# Reading the interface between a minibinder and YceD

Target sequence: MDKKIDPQHLDLQSFARDGLALRGEGALTDWPRLAVEEHGQELAAGAVLWQLQGRWVEQAGGADQIWLDLRASVQLPMQCQRCLTPVLQEVSAERSFRFVADEATAAALDDESEEDILVLSRDFDALALVEDELILALPLVPLHEVCPEVLPMSVADPAFEAASERPNPFGVLASLKTGVSK

Starting binder sequence: SEEARAYFREFQRLLRLYRRARGDLEKIRRVRAEYNRFMRAAEGSPDPEVQEVYAEARVKMERLFKPYFPDSQ

Predicted starting complex, target first:
Amino acid sequence: MDKKIDPQHLDLQSFARDGLALRGEGALTDWPRLAVEEHGQELAAGAVLWQLQGRWVEQAGGADQIWLDLRASVQLPMQCQRCLTPVLQEVSAERSFRFVADEATAAALDDESEEDILVLSRDFDALALVEDELILALPLVPLHEVCPEVLPMSVADPAFEAASERPNPFGVLASLKTGVSK
Amino acid sequence: SEEARAYFREFQRLLRLYRRARGDLEKIRRVRAEYNRFMRAAEGSPDPEVQEVYAEARVKMERLFKPYFPDSQ
């Protein structure tokens, strides 16, 4: 990193060609769409950590490929949907993006593959991409592994216990994502 | 279910379209229109697995769209 590289104004082709990597951290207050998800003032959010890696993949008999590998994470206090008290959630994202020359090429490739295709830019805001990917990684139903002690108000209520053991939508969606993503 | 996998694949396609449209309000409006059509179709399905895809798509896509439509509730 001989020059200061701005992850909000990234030249993707140069970043990948030179195999560059960039990492950083930021306060959650710098990520307003992600900060909206913070609940529970008793728990402190961690810093948003992110890492970007450019990759140039040579192809025999075709155009070389330009890739960006993204990793990001944050410890985010959210509201447990079972007990309604704060729970600290590890939210993380890892995704690779292939960059192509124009939208027509990207649209054609979408028909043939499930790769994450973006269009090349000499002024790409990679931090906005990090924010989007962390938003997509937020749990739909944040829950404690074991909720803090809750005084029973209806200890013998079978409906409450059955409701607490209902299937988690994450289980079905995770199975669908795994089948599609692979 | 086979239907639910088709809706999940369409949701993933909408996410790819969103990612390419970021920062361009005209493109975002087009993706929003496709998302709205997808949501209307998914909402009408009696398949509970499709309803799970519908619920995830609603939560996540509305969060992604919010900066472009700040007065929409």

The target is the large ribosomal RNA subunit accumulation protein YceD from Limnohabitans, possibly one domain of it. The binder, 73 residues long, approaches through helices 1 and 3. Helix 1 faces acidic target residues, including Asp110 and Glu133, while helix 3 lies along the target's nonpolar Ile135, Leu136, Leu138 and Leu140. All structures and outcomes here are computed, and none has been measured.

Each variant is made from the running best, initially the starting binder, and compared with it. Substitutions always refer to the binder.

## The two contact helices

Problem: What happens with Tyr18Lys and Arg19Pro, both in helix 1?

Solution: The modelled interface deteriorates sharply, and no reliable pose emerges. Binder Tyr18 normally rests on target Asp132, while Arg19 forms salt bridges with target Asp116 and Glu133. Proline lacks that charge and tends to break helices, a plausible cause, though the substitutions cannot be separated.

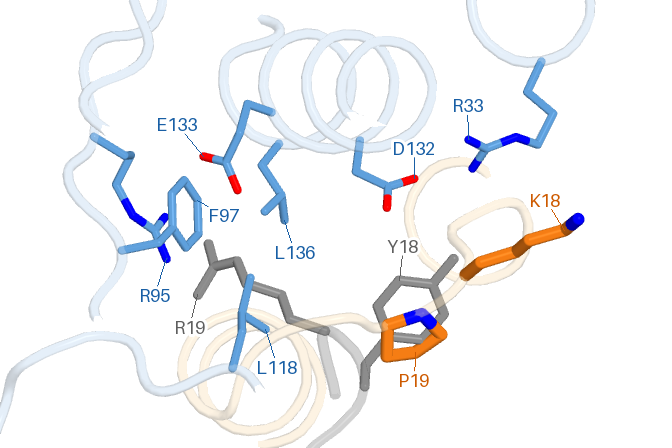
Tyr18Lys and Arg19Pro near target Asp132 and Glu133, with old side chains gray, new ones orange and target residues blue. Throughout, dashed lines are the polar contacts of just the one model drawn; the text counts only contacts that most of the models share.

Problem: How does Glu52Leu in helix 3 fare?

Solution: Predicted binding is about the same, and the substitution is not kept. Leucine retains the glutamate's contact with target Val172 and adds Pro169. These nonpolar partners suit it, but bring no evident gain.

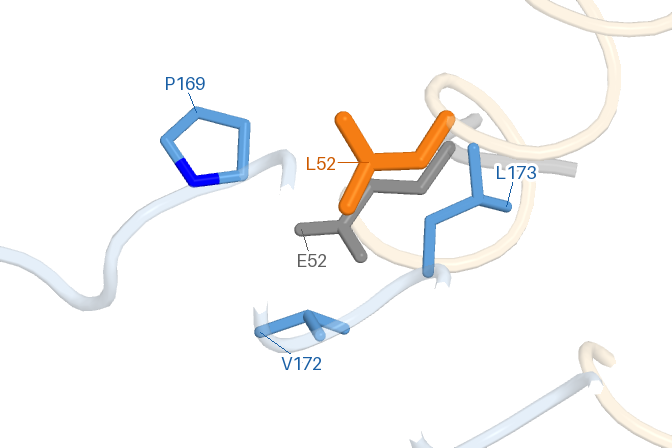
Glu52Leu with target Pro169, Val172 and Leu173.

Problem: What does Arg9Lys in helix 1 do?

Solution: It is predicted to strengthen binding and becomes the running best. Arg9 has no consistent partner, whereas lysine forms a salt bridge with target Glu114. The pose also shifts: binder Tyr18 leaves target Asp132 to hydrogen-bond with Arg33, and binder Arg63 gains a hydrogen bond to the target's Pro139 backbone. The benefit may therefore be spread across the interface.

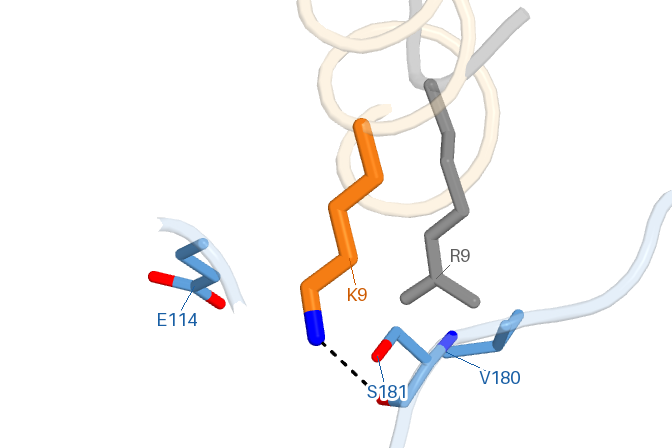
Arg9Lys with target Glu114, Val180 and Ser181.

## Around the target's Glu133 and its leucine patch

Problem: How do Arg19Lys in helix 1 and Val59Arg in helix 3 perform together?

Solution: The pair underperforms in silico. Lysine keeps the salt bridge to target Glu133 but loses arginine's contacts with Asp116 and Phe97. Arg59 touches target Leu140, as valine does, but the pose shifts and binder Lys60 loses that leucine. Either substitution could be responsible.

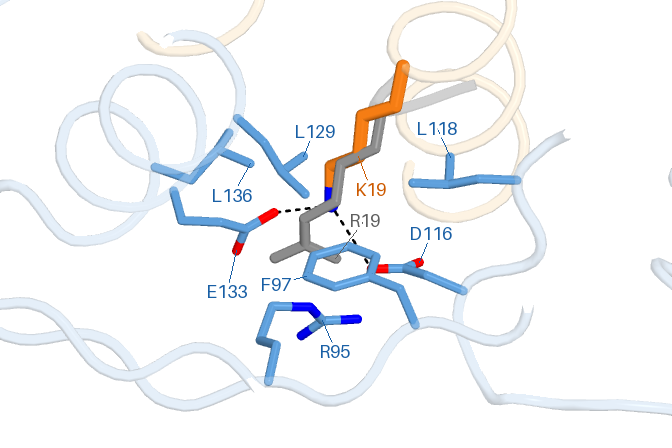
Arg19Lys with target Arg95, Phe97, Asp116 and Glu133.

Problem: What about Val59Arg alone?

Solution: This is expected to hurt, so it could account for the previous result. Arg59 still meets target Leu140, but binder Lys60 again loses that contact, and binder Leu64 loses its backbone hydrogen bond to target Arg33. A long, charged side chain probably suits this nonpolar spot less well than compact valine.

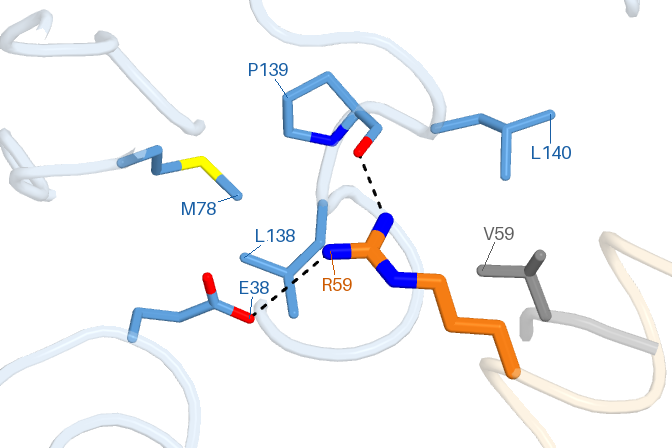
Val59Arg with target Leu138, Pro139 and Leu140.

Problem: What follows from Leu64Phe in helix 3?

Solution: The predicted effect is negative. Phenylalanine sits against target Asp132, Ile135 and Leu136, like leucine, but the backbone hydrogen bond to Arg33 disappears. The pose shifts, and binder Arg63 loses its bond to target Pro139. The larger ring may be awkward among these particular neighbours.

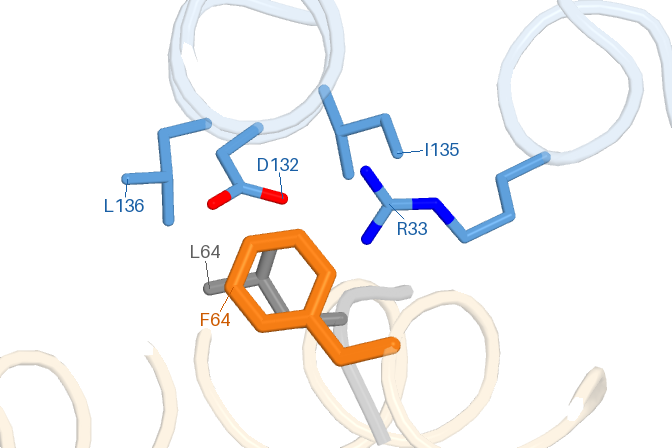
Leu64Phe with target Arg33, Asp132, Ile135 and Leu136.

Problem: What happens when Arg19Phe in helix 1 accompanies Arg63Glu in helix 3?

Solution: The variant is predicted to weaken binding greatly, and no dependable pose is found. Phenylalanine cannot replace Arg19's salt bridges to target Asp116 and Glu133. Glutamate puts a negative charge where Arg63 pairs with target Glu37. Both could contribute, but their shares are unknown.

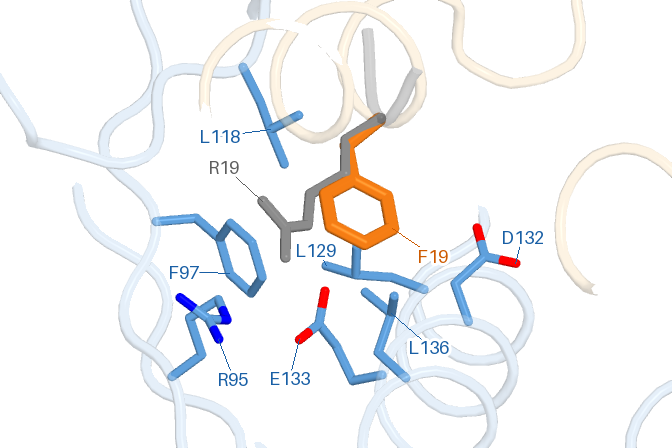
Arg19Phe overlaid on the earlier pose, with target Arg95, Phe97 and Glu133.

Problem: How does Arg19Lys fare alongside Lys66Arg in helix 3?

Solution: The modelled interface improves, and both substitutions join Arg9Lys in the running best. Lys19 keeps the salt bridge to target Glu133 while giving up Asp116 and Phe97, and Arg66 preserves lysine's pairing with target Glu37. Binder Arg63 gains a hydrogen bond to the target's Leu138 backbone, although binder Leu64 loses Arg33 and Asp132. Both substitutions conserve charge near acidic partners, but neither can be credited alone.

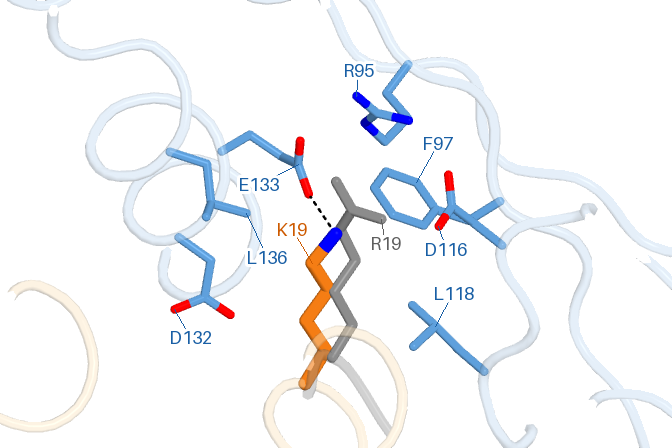
Arg19Lys with target Arg95, Asp116 and Glu133.

Problem: What do the helix 3 neighbours Arg63Leu and Leu64Phe do together?

Solution: Predicted binding hardly changes, and the pair is not adopted. Leu63 still touches target Glu37 and Ile135 but forfeits arginine's salt bridge and its hydrogen bonds to the Leu138 and Pro139 backbone. Binder Arg66 loses Glu37 too. Phe64 adds target Asp132 to Ile135 and Leu136, and fresh packing appears elsewhere, perhaps compensating. Phenylalanine's effect seems to depend on its surroundings.

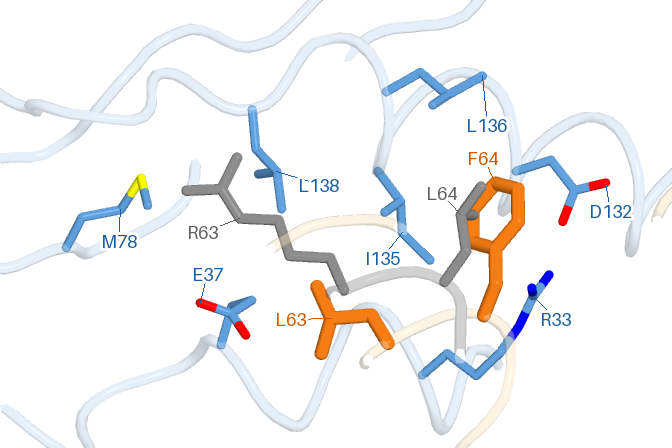
Arg63Leu and Leu64Phe with target Glu37, Asp132, Ile135 and Leu136.

Problem: How does Val59Arg behave in the present running best?

Solution: It is expected to hurt badly. Arginine takes over valine's contact with target Leu140, while binder Glu56 and Lys60 both lose theirs, and binder Arg63 loses its bond to the Leu138 backbone. Again, the bulky charged residue seems to unsettle its neighbours.

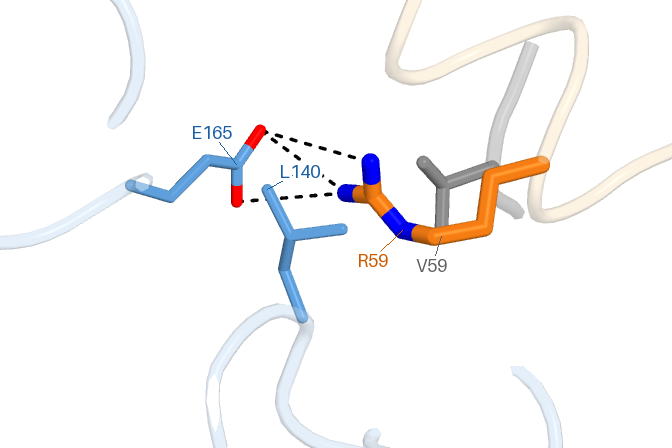
Val59Arg with target Leu140 and Glu165.

## Helix 1 and its partners on helix 3

Problem: What comes of Arg20Leu in helix 1 with Leu64Arg in helix 3?

Solution: The modelled interface deteriorates severely, and the binder docks differently. Arg20 normally pairs with target Glu103 and Asp110 and hydrogen-bonds to the Ile117 backbone; leucine instead lies by Arg95, Phe97 and Asp116. Arg64 finds no lasting partner, whereas leucine rests on target Ile135 and Leu136. Each substitution plausibly mismatches its site, one removing charge from an acidic patch and the other adding it to a nonpolar one.

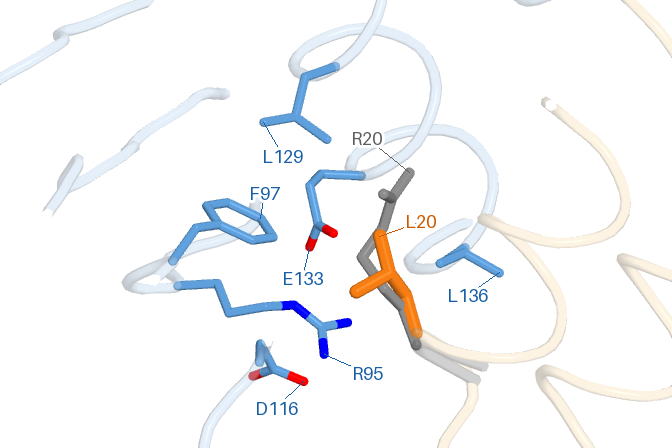
Arg20Leu with the designs superimposed, showing target Arg95, Phe97 and Asp116.

Problem: What is the effect of Phe8Tyr in helix 1?

Solution: The predicted effect is neutral, so phenylalanine stays. It touches target Val180, while the more polar tyrosine makes no consistent contact. That interaction apparently contributes little.

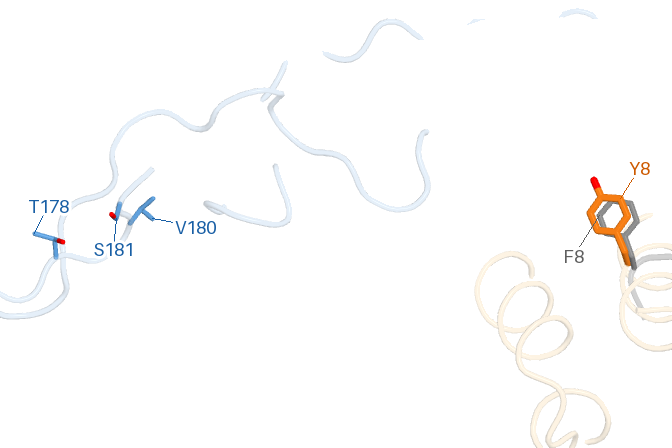
Phe8Tyr with target Thr178, Val180 and Ser181.

Problem: How do Arg16Lys and Lys19Tyr, both in helix 1, perform?

Solution: They underperform heavily in silico. Position 16 trades its salt bridge with target Asp110 for a hydrogen bond to the Ser113 backbone. Tyr19 packs broadly against target Phe97, Leu118 and nearby residues, but offers Glu133 a hydrogen bond in place of a salt bridge. The lost charge pairing may outweigh the added packing, though neither substitution is isolated.

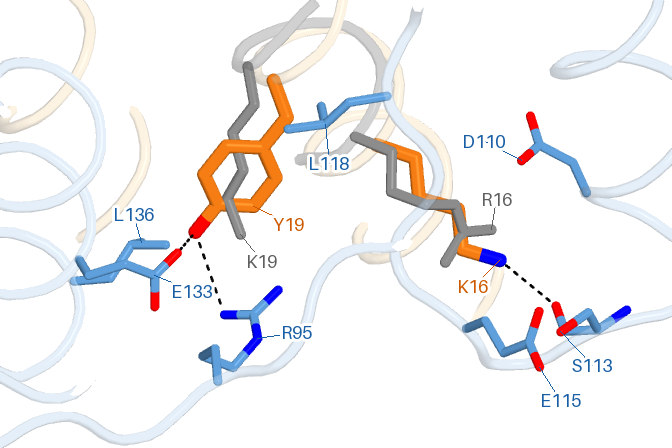
Arg16Lys and Lys19Tyr with target Asp110, Ser113, Leu118 and Glu133.

Problem: What happens with Glu52Leu and Lys60Arg in helix 3?

Solution: The combination is predicted to weaken binding. Position 52 moves from target Leu176 to Pro169, Phe170 and Leu173. Arg60 keeps lysine's packing on target Leu136 and Leu140 and adds hydrogen bonds to the Leu136 and Leu138 backbone, while binder Arg63 loses its own bond to Leu138. The arginines may compete, but the contacts do not clearly explain the decline.

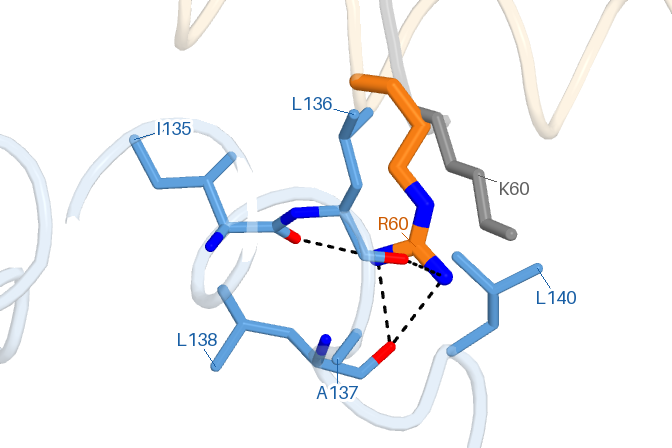
Lys60Arg with target Leu136, Leu138 and Leu140.

Problem: What about Glu56Asp with Lys60Leu, also in helix 3?

Solution: Modelled binding stays roughly level, and neither is retained. Asp56 keeps target Leu140 and adds Phe170 and a salt bridge with Arg166. Leu60 packs on target Leu136 and Leu140 as lysine does, suggesting that the hydrocarbon portion is what serves here. The pose shifts, and binder Arg22, in the loop after helix 1, loses its salt bridge to target Asp132, possibly offsetting any gain.

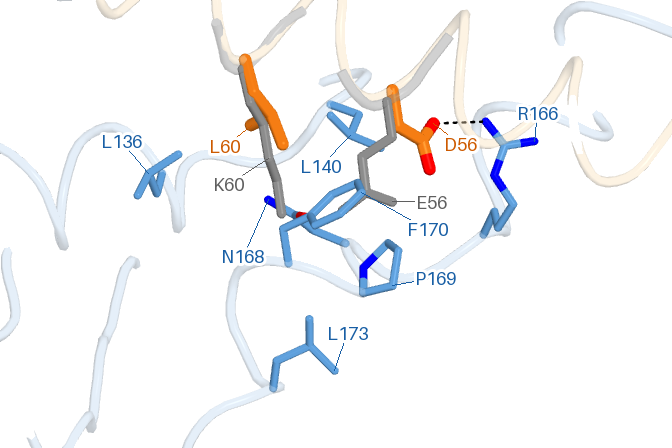
Glu56Asp and Lys60Leu with target Leu136, Leu140, Arg166 and Phe170.

Problem: How does Arg13Ile in helix 1 fare?

Solution: The predicted effect is strongly negative. Arg13 lies against target Asp110, whereas isoleucine ends up by Arg33 in a different pose. Positive charge near the acidic patch may help orient the binder, although the modest original contact does not fully explain so large a change.

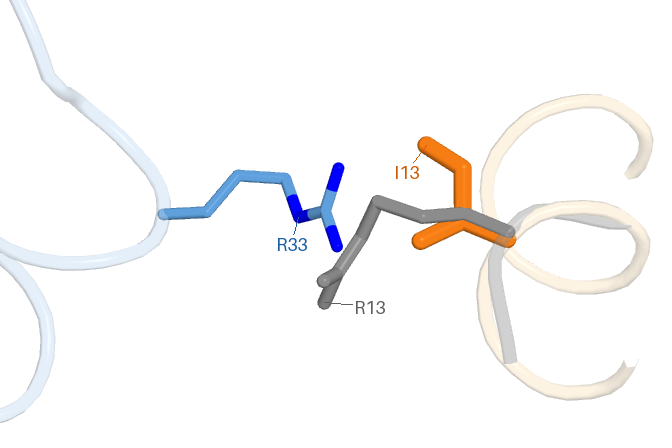
Arg13Ile with the designs superimposed, showing target Arg33.

Problem: What does Leu15Ala in helix 1 do?

Solution: It performs about equally in silico and is not kept. Alanine still reaches target Leu136 as the pose shifts. Binder Lys60 moves from target Leu140 to Leu138, and binder Arg63 loses Glu37. The interface appears able to adjust around a smaller side chain.

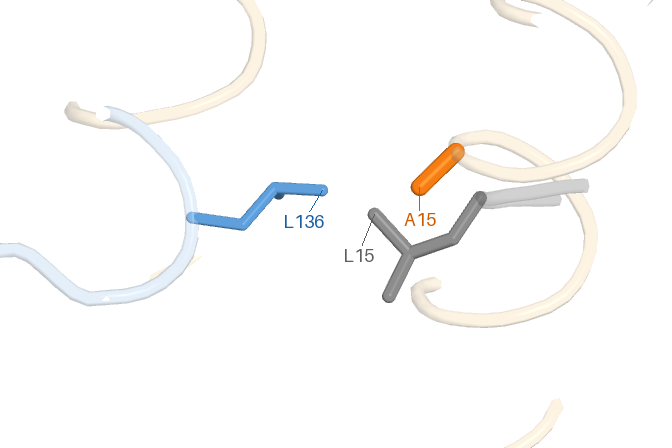
Leu15Ala with target Leu136.

Problem: What is the result of Phe8Met in helix 1?

Solution: Predicted binding is essentially unchanged, and the running best stands. Flexible methionine does not maintain phenylalanine's contact with target Val180. As with tyrosine, losing it seems to cost little.

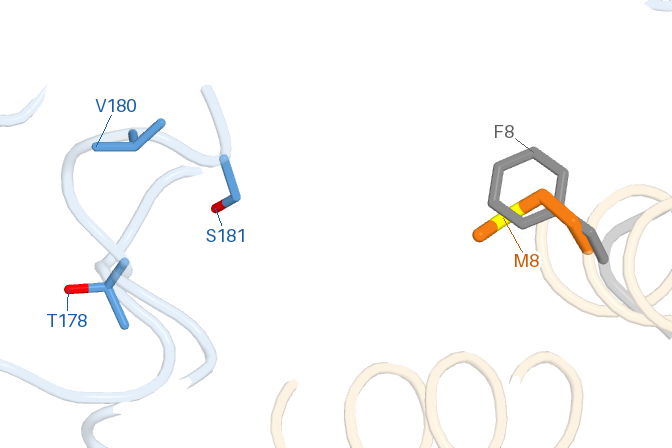
Phe8Met with target Thr178, Val180 and Ser181.

## The whole interface

The best design overall carries Arg9Lys, Arg19Lys and Lys66Arg. It far outperforms the starting binder in silico, and its interface is modelled with confidence, although Lys9's salt bridge to target Glu114 is no longer among the steady contacts.

Final binder sequence: SEEARAYFKEFQRLLRLYKRARGDLEKIRRVRAEYNRFMRAAEGSPDPEVQEVYAEARVKMERLFRPYFPDSQ

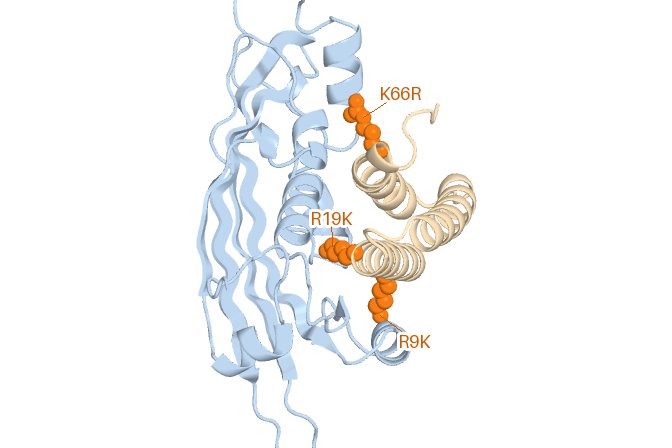
The final complex, with the target pale blue, the binder pale orange and the side chains of Arg9Lys, Arg19Lys and Lys66Arg as orange spheres.

On helix 1, the predictions favor positive side chains facing the target's acidic residues: Arg13, Arg16 and Arg20 around Asp110, and Lys19 at Glu133. Only position 13 has a substitution tested alone among these, but every variant removing a charge from this group fares much worse. Lysine is preferred to arginine at position 9.

On helix 3, they favor compact Val59 against target Leu140 and nonpolar Leu64 against Ile135 and Leu136. Binder Arg63 and Arg66 pair with target Glu37, although leucine at 63 is tolerated alongside Phe64. Binder positions 8, 15 and 52 appear more forgiving.

The clearest things to avoid are arginine at 59 and isoleucine at 13. Paired substitutions also argue against proline or aromatic residues at 19, leucine at 20, glutamate at 63 and arginine at 64. Across these models, matching charge and fit counts for more than simply adding contacts.